Side-chain swaps in an antibody Fv designed against ClpS

The target is the ATP-dependent Clp protease adapter protein ClpS from Micrococcales.

Target sequence: MTAMPDVLSSPEIRESTEKAWRLIVWNDPVNLMSYVSYVFRSYFGFSPEKADKLMLQVHHDGFCTVRSGAREAIESDVHAMHGFGLQATMTQEA

Starting Fv: VH: EVQLVQSGAEVKKPGESLKISCKGSGYDFNDHFIGWVRQMPGKGLEWMGIIFIGISNTRYSPSFQGQVTISADKSITTAYLQWSSLKASDTAMYYCARAQFLGEGAQFDLWGQGTLVTVSS VL: DIVMTQTPLSSPVTLGQPASISCRSSQSLLSLFDVDGLSWLQQRPGQPPRLLIYEASDRFSGVPDRFSGSGAGTDFTLKISRVEAEDVGVYYCMQSLQLPYTFGGGTKVEIK

The predicted pose of the binder on its target:
Amino acid sequence: MTAMPDVLSSPEIRESTEKAWRLIVWNDPVNLMSYVSYVFRSYFGFSPEKADKLMLQVHHDGFCTVRSGAREAIESDVHAMHGFGLQATMTQEA
Amino acid sequence: EVQLVQSGAEVKKPGESLKISCKGSGYDFNDHFIGWVRQMPGKGLEWMGIIFIGISNTRYSPSFQGQVTISADKSITTAYLQWSSLKASDTAMYYCARAQFLGEGAQFDLWGQGTLVTVSS
Amino acid sequence: DIVMTQTPLSSPVTLGQPASISCRSSQSLLSLFDVDGLSWLQQRPGQPPRLLIYEASDRFSGVPDRFSGSGAGTDFTLKISRVEAEDVGVYYCMQSLQLPYTFGGGTKVEIK
């Protein structure tokens, strides 16, 4: 899976007046670490290495930030995480 | 304007309880983190913990776990730092700060004015 | 925990001359996104801290361009190209790569 080029993610491609949003995934005592990693791979398309590193950050820090994007896209991600049984919130970037 | 306003200075005796506040305005307080930082007299900065206001998820520095309670009341856009039983060693300046994502990580880009807590017999 | 070590403890400087502050971390601060989780804060006498630099080298909004950050991994530097009277205060590095967040011990900049 290839990531979008940096040019397509630059502020000049987004509307200049809109701020990006950041997805936050929280640790919980119920879900196995392997399940969290599976969700990161299957929903976001991350490599096994990246998914495992993010999962370890969730375990160690109690949360990680996963990606940023337009408000509606990150709202959809929050709903998807809830559908997988994970805790998630979103915050507006600077 | 975007600001964090903290409650006023406190003079307390050992064993007393205390709850100090940090009120945010001018931004969407409930979708952000607030961190608490201690500065003992003449000393540097110590991170105490952080809370994500909207769901009240908290994480504490190991040095402060069990020593203080961090909480929030999102209906009045206010975070709190609380002791059940103060010690003289709690004498310090306490700052709240917003953590906001600049680039890839969280940064403390907005700070309250501080609350001086003095604990003496 | 990541230990942050600042040097020098005190940096008396002549007005208009440069100042340089070093910060070293006990482990790499490089994140999964290839940026360093290192920020610099300024605390003027009697004031709260304020953010100067984030991600090792990015200047926060409203910070004069005489402030610059450099370094990577475990070694970081804050430079003030021409020290002004309002630059007096204590400067802290801080890592936000992982919890618990930790600060350096501070460097006092003062006019001699």

All structures and binding effects described here are computed, and none is measured.

The first mutant swaps L to Y at position L:32 in CDR-L1 (H: and L: mark the heavy and light chains, target residues have no prefix, and each chain is numbered sequentially). Predicted binding is essentially unchanged. The leucine rests against K53 and L54 on a target helix, whereas the tyrosine keeps only K53. The larger ring brings no evident benefit, and the starting design remains the parent sequence, the best so far and the basis for the next mutant.

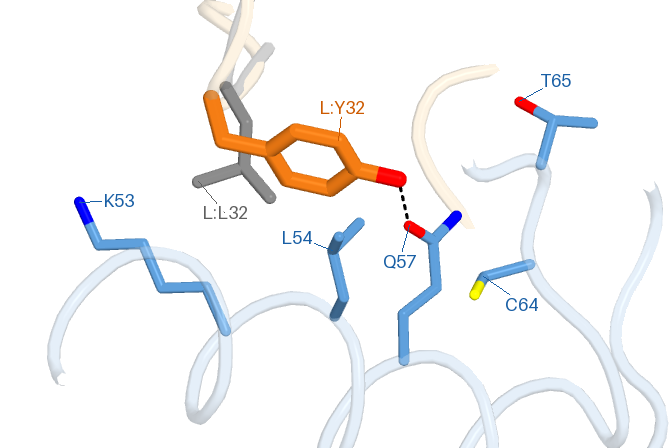
L to Y at position L:32 near K53, L54 and Q57, with the old side chain in gray, the new one in orange and target residues in blue. Each close-up shows one of several predicted models, with close polar atoms joined by dashes; the text counts only contacts that most of the models share.

Swapping N to D at position H:57 in CDR-H2 makes predicted binding much weaker. The asparagine lies against W26 on a target strand, but the model cannot place the aspartate mutant reliably. Because the two side chains are nearly the same shape, the likely cause is the cost of bringing a negative charge against the tryptophan ring.

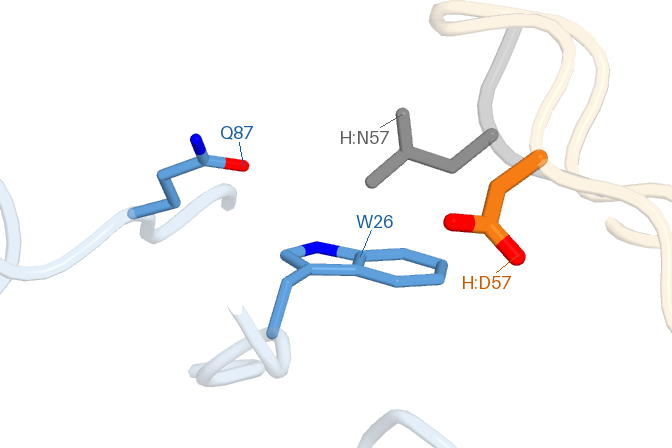
N to D at position H:57, with target W26 and Q87.

The next mutant combines D to W at position H:31 in CDR-H1 with Q to Y at H:100 and F to H at H:101 in CDR-H3. It ranks far worse. H:W31 keeps the backbone hydrogen bond to T91 and adds contacts with W21, M90 and the Q92 backbone, while H:Y100 extends from A94 to Q92 and E93. However, H:H101 retains only R22, giving up the phenylalanine's packing with T65 and T91 and its backbone bond with A94. H:F52 also leaves I24. These losses may outweigh the gains, although no swap is tested alone.

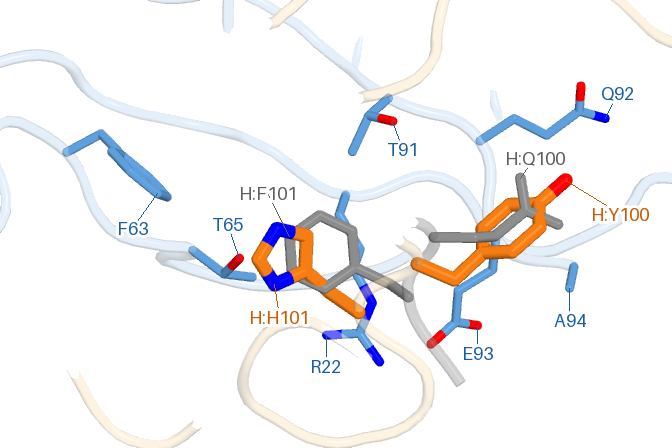
F to H at position H:101 and Q to Y at H:100, with target R22, T65, T91 and Q92 to A94.

With D to N at position H:31, H to R at H:32 and A to M at H:99, the design ranks about level with the parent sequence. H:N31 preserves the backbone bond to T91, and H:R32 sits more fully against Q92 than the histidine does. In CDR-H3, H:M99 grazes F63, where alanine has no lasting contact, and H:I50 also meets F63. The added contacts yield no net advantage, and the swaps are set aside.

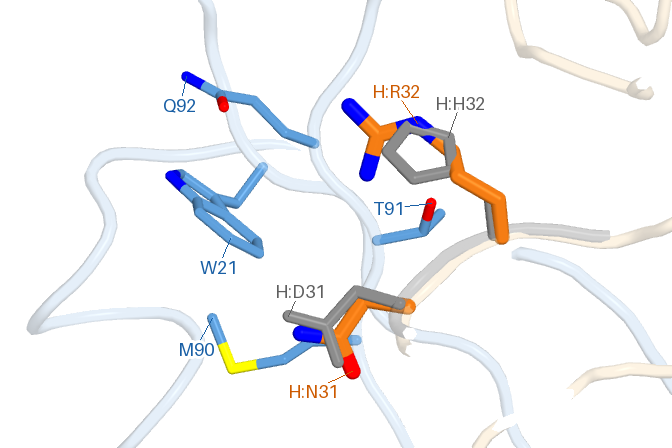
D to N at position H:31 and H to R at H:32, with target W21, M90, T91 and Q92.

A mutant with L to V at position L:32 is predicted to bind more tightly. Valine covers K53 and L54 just as leucine does, and the gains appear in the heavy chain: H:D31 meets W21, H:H32 hydrogen bonds to the Q92 backbone, and H:E104 forms a salt bridge with R22. A shorter side chain against the helix may let the whole Fv settle more favorably. This mutant becomes the parent sequence.

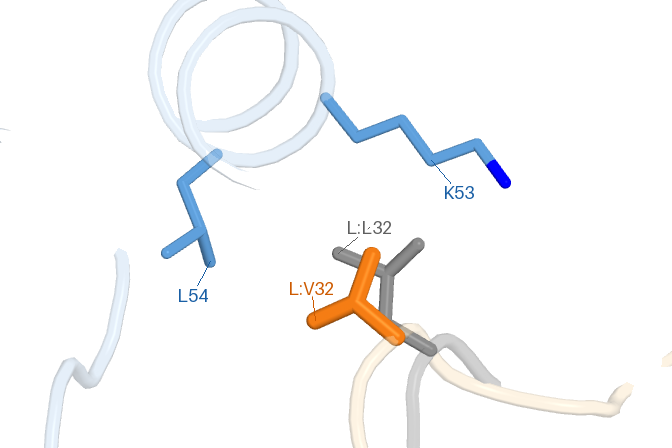
L to V at position L:32, with target K53 and L54.

Combining F to L at position H:101, V to Y at L:32 and F to M at L:33 gives much weaker predicted binding. In the parent sequence, H:F101 spans R22, T65, T91 and E93. Leucine instead touches I24 and makes a backbone hydrogen bond to R22, while H:G103 loses its own bond to R22 and H:L102 shifts from A94 to E93. In CDR-L1, L:Y32 and L:M33 only brush K53 and K50, where their predecessors pack closely. Either loop could account for the decline.

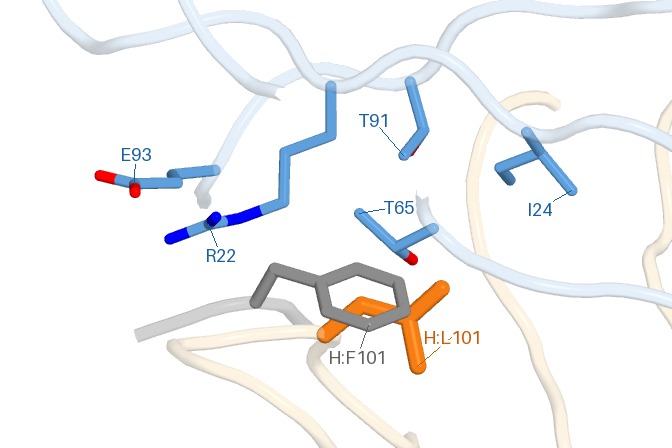
F to L at position H:101, with target R22, I24, T65, T91 and E93.

The single swap of F to S at position H:101 leaves the Fv far less likely to bind, by the model. Serine hydrogen bonds to T65 and touches I24, but it loses the ring's contacts with R22, T91 and E93. Its neighbors H:Q100 and H:L102 release A94, and H:L102 moves to Q57, D61 and F63. A large ring at H:101 thus appears to hold CDR-H3 in place in a way that new hydrogen bonds do not replace.

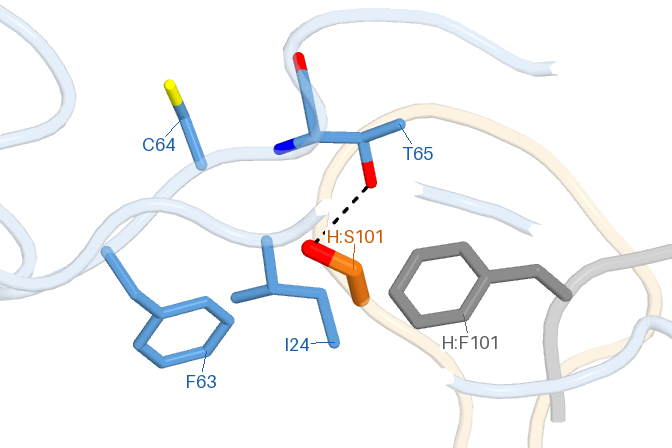
F to S at position H:101, with the old binder laid onto the new pose beside target I24, F63 and T65.

Changing Q to V at position H:100 has little effect on the ranking. Glutamine contacts E93 and A94 at the target's C terminus, while valine contacts only A94, and L:F33 picks up L54 elsewhere. The glutamine amide seems dispensable, but the parent sequence stays as it is.

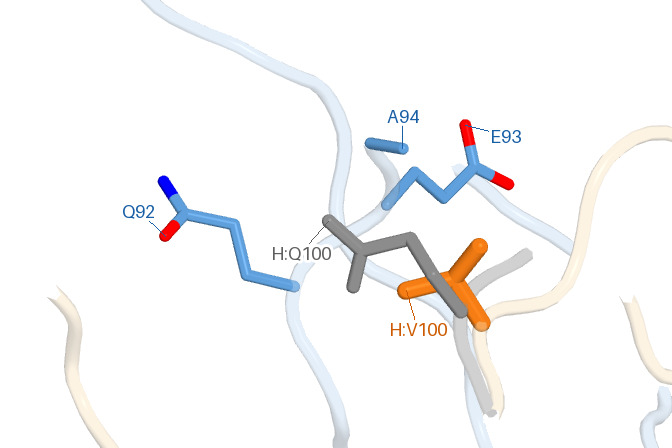
Q to V at position H:100, with target Q92, E93 and A94.

The swap of I to L at position H:55 in CDR-H2 ranks far worse. Leucine keeps the isoleucine's contacts with W26 and T89 and adds Q87, while H:F52 loses contact with T91. These small differences do not readily explain so large a drop. The position of the side-chain branch may matter for the fit against the target's strands.

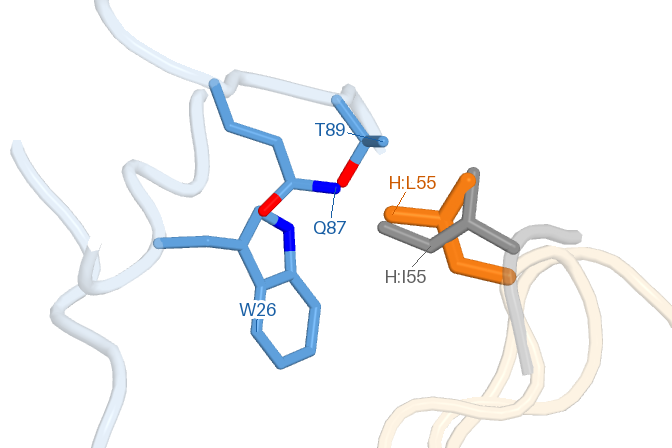
I to L at position H:55, with target W26, Q87 and T89.

Another mutant pairs D to H at position H:31 with two CDR-L3 swaps, Q to K at L:98 and L to I at L:99. Predicted binding is stronger. H:H31 keeps W21 and the backbone bond to T91 while also reaching M90. L:K98 lies against H60, which the glutamine only skims, and L:I99 adds F63 while preserving the packing and backbone bond with D61. Fuller packing in both loops is a plausible reason, though the contributions cannot be separated. All three swaps enter the parent sequence.

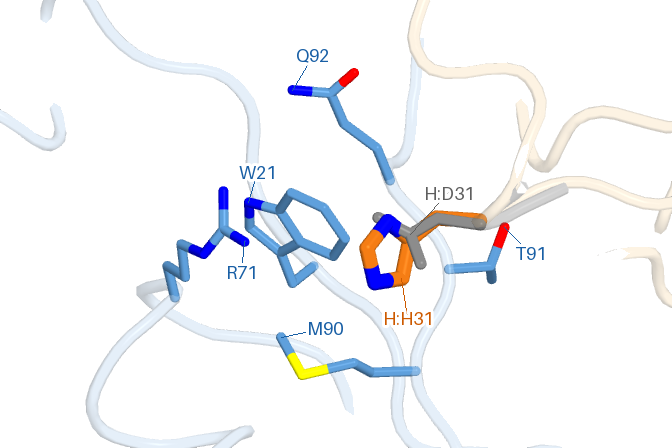
D to H at position H:31, with target W21, M90, T91 and Q92.

With N to W at position H:57, F to V at L:33 and I to N at L:99, the Fv is predicted to bind much more weakly. H:W57 reaches beyond W26 to G62 and F63. In the light chain, however, L:V33 no longer holds K50 and L54, and L:N99 no longer holds D61 and F63. H:I55 also loses T89, and H:F101 loses R22 and T91. The bulky tryptophan may displace the Fv, or the smaller and more polar light-chain residues may fail to support it.

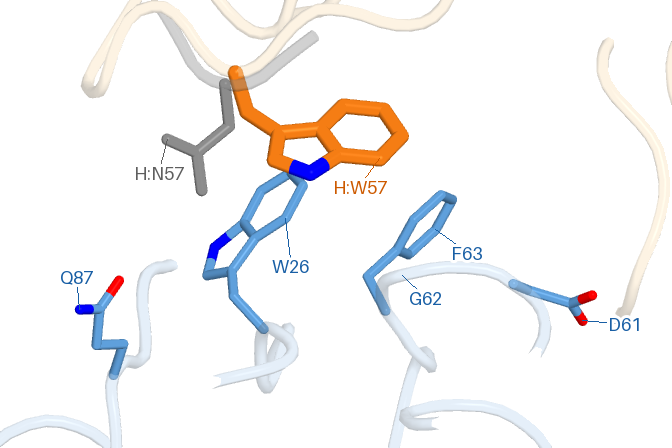
N to W at position H:57, with target W26, G62 and F63.

Within CDR-H3, the combination of A to L at position H:99, F to Y at H:101 and G to D at H:103 ranks better. H:L99, like the alanine, has no persistent target contact. H:Y101 preserves the ring's packing with R22, T65 and T91 and the backbone bond with A94, though not the E93 contact. H:D103 keeps the backbone bond to R22, and H:I50 gains F63. The contacts alone hardly explain the improvement, which might reflect extra negative charge near R22 or a better-supported loop. All three swaps are carried forward.

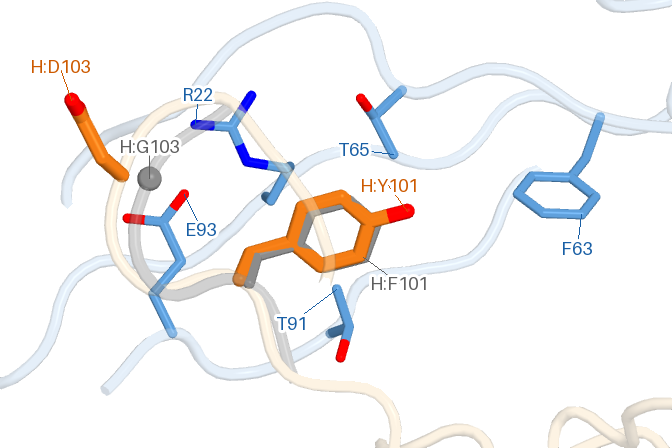
F to Y at position H:101 and G to D at H:103, with target R22, T65, T91 and E93.

Swapping F to Y at position L:33 leaves predicted binding about the same. Phenylalanine nestles against K50, L54 and V66, whereas tyrosine hydrogen bonds to the backbone of T65 and V66, and L:V32 loses L54. Polar contacts seem to replace nonpolar ones at roughly equal value. The parent sequence keeps phenylalanine.

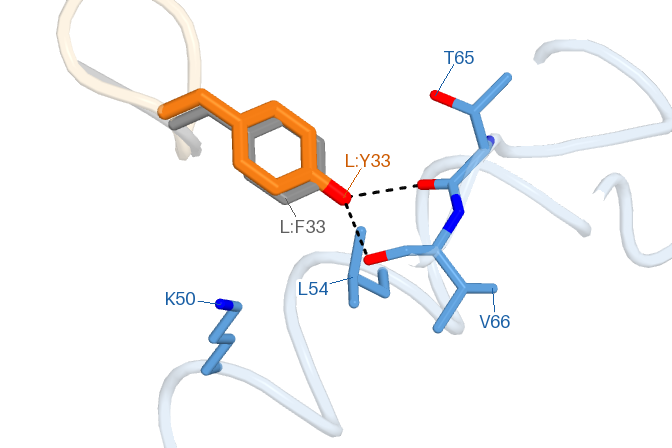
F to Y at position L:33, with target K50, L54, T65 and V66.

A mutant with I to L at position H:50 in CDR-H2, plus L to I at H:102 and E to D at H:104 in CDR-H3, ranks on a par with the parent sequence. H:I102 still touches A94, and the shorter H:D104 still forms the salt bridge with R22. H:L50 eases away from F63, H:Q100 loses E93, and L:F33 loses K50 and L54, which suggests that these contacts have some slack. The swaps are not kept.

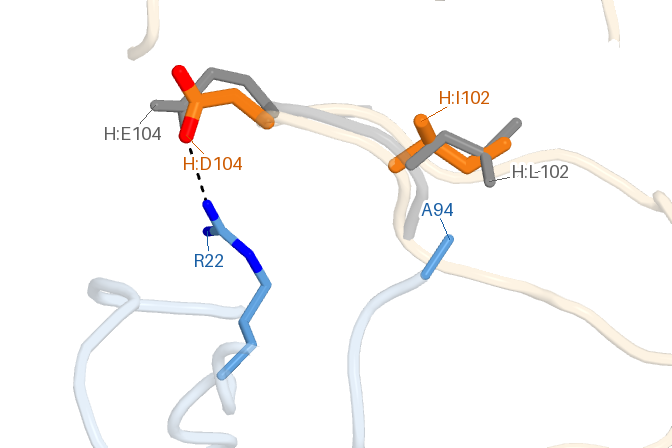
E to D at position H:104 and L to I at H:102, with target R22 and A94.

Together, N to S at position H:57, R to N at H:59 and Q to N at H:100 make the Fv far less likely to bind, by the model. H:S57 still touches W26. In the same loop, H:N59 keeps the arginine's bond to the D61 backbone but not to H60, and leans on F63 in place of D61. H:N100 gives up E93 and hydrogen bonds to the A94 backbone, while H:Y101 loses its own bond there. The disturbed backbone bonds may be responsible, but no single swap can be blamed.

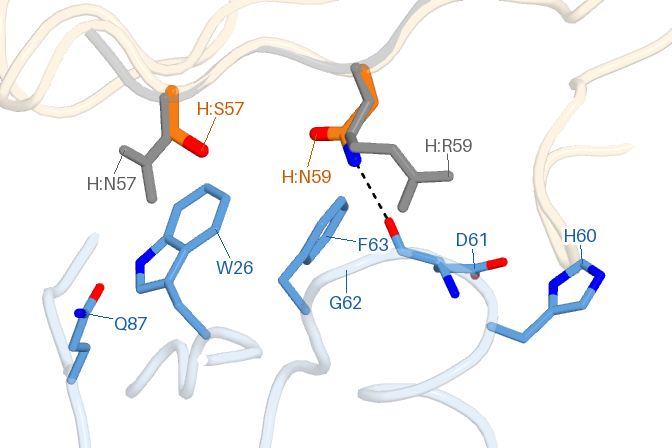
R to N at position H:59 and N to S at H:57, with target W26, H60, D61 and F63.

For F to Y at position H:33 in CDR-H1, predicted binding is much weaker. The phenylalanine sits on a hydrophobic patch formed by I24, W26 and F63, and the tyrosine mutant yields no dependable complex. The only addition is a hydroxyl, which probably finds neither room nor a hydrogen-bonding partner there.

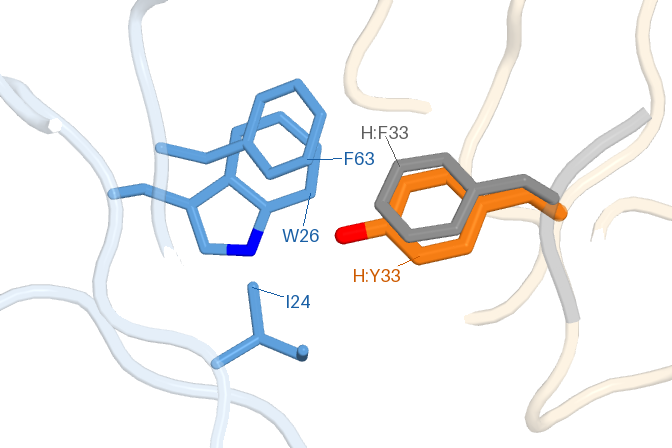
F to Y at position H:33, with target I24, W26 and F63.

The mutant carrying F to V at position H:33, N to W at H:57 and L to V at H:102 ranks far worse. In the parent sequence these positions contact the hydrophobic patch, W26 and A94, respectively. The mutant's placement is too uncertain for new contacts to be assigned. Losing the ring at H:33 while adding bulk beside W26 could spoil the fit.

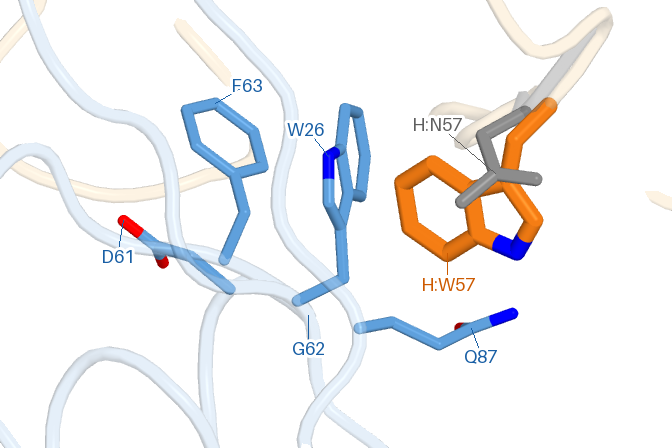
N to W at position H:57, with the mutant laid onto the earlier design's pose beside target W26, G62 and F63.

With D to E at position H:103, V to I at L:32 and I to Y at L:99, the design is predicted to bind far more weakly. H:E103 loses the backbone bond to R22 and scarcely reaches that residue, and the H:E104 salt bridge also disappears. L:I32 keeps K53 and L54 but not K50, and L:F33 leaves V66. L:Y99 still covers D61 and F63 but lacks the backbone bond to D61. Each swap adds bulk, so crowding may be pulling these polar pairs apart.

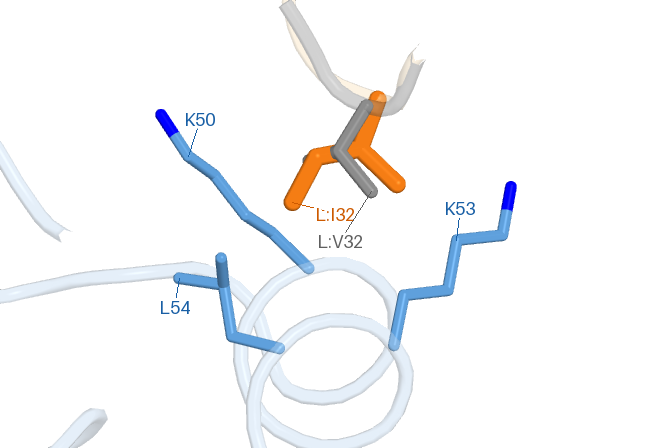
V to I at position L:32, with target K50, K53 and L54.

The best design overall is the parent sequence carrying H:H31, H:L99, H:Y101, H:D103, L:V32, L:K98 and L:I99. It ranks far better than the starting Fv, and its interface is modelled with confidence.

Final Fv: VH: EVQLVQSGAEVKKPGESLKISCKGSGYDFNHHFIGWVRQMPGKGLEWMGIIFIGISNTRYSPSFQGQVTISADKSITTAYLQWSSLKASDTAMYYCARLQYLDEGAQFDLWGQGTLVTVSS VL: DIVMTQTPLSSPVTLGQPASISCRSSQSLLSVFDVDGLSWLQQRPGQPPRLLIYEASDRFSGVPDRFSGSGAGTDFTLKISRVEAEDVGVYYCMQSLKIPYTFGGGTKVEIK

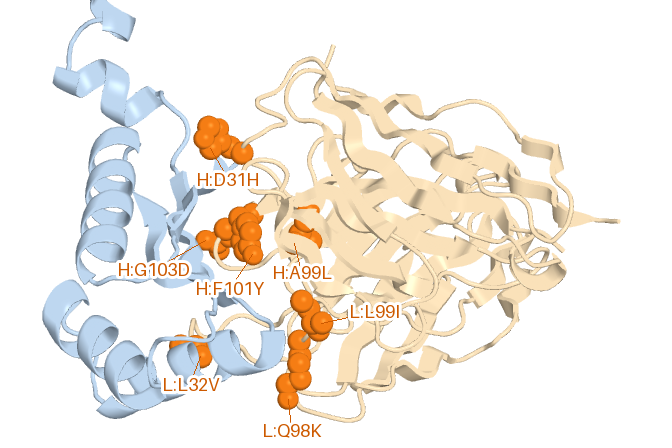
The whole final complex, with the target in pale blue, the binder in pale orange and side chains that differ from the start as orange spheres.

Against this target, the predictions favor a closely fitted nonpolar surface over I24, W26, F63 and T89, supplied by H:F33, H:F52 and H:I55, with neutral H:N57 beside W26. They also favor phenylalanine or tyrosine at H:101, lying across R22, T65 and T91 with its backbone bonded to A94, and an acidic residue at H:104 to pair with R22. Around these, the best design places compact L:V32 against the K53 and L54 helix, uses H:R59 and L:I99 to hydrogen bond with D61, and sets H:H31 against W21 and M90, although support for the last three comes only from combined swaps. Positions H:100 and L:33 tolerate some variation.

The predictions disfavor a hydroxyl on the H:33 ring, leucine at H:55, a negative charge at H:57 and a small polar residue at H:101. Histidine or leucine at H:101 and tryptophan at H:57 appear only in combinations that rank far worse. Even conservative swaps around W26 carry a large predicted cost, and added contacts elsewhere do not by themselves make a design rank better.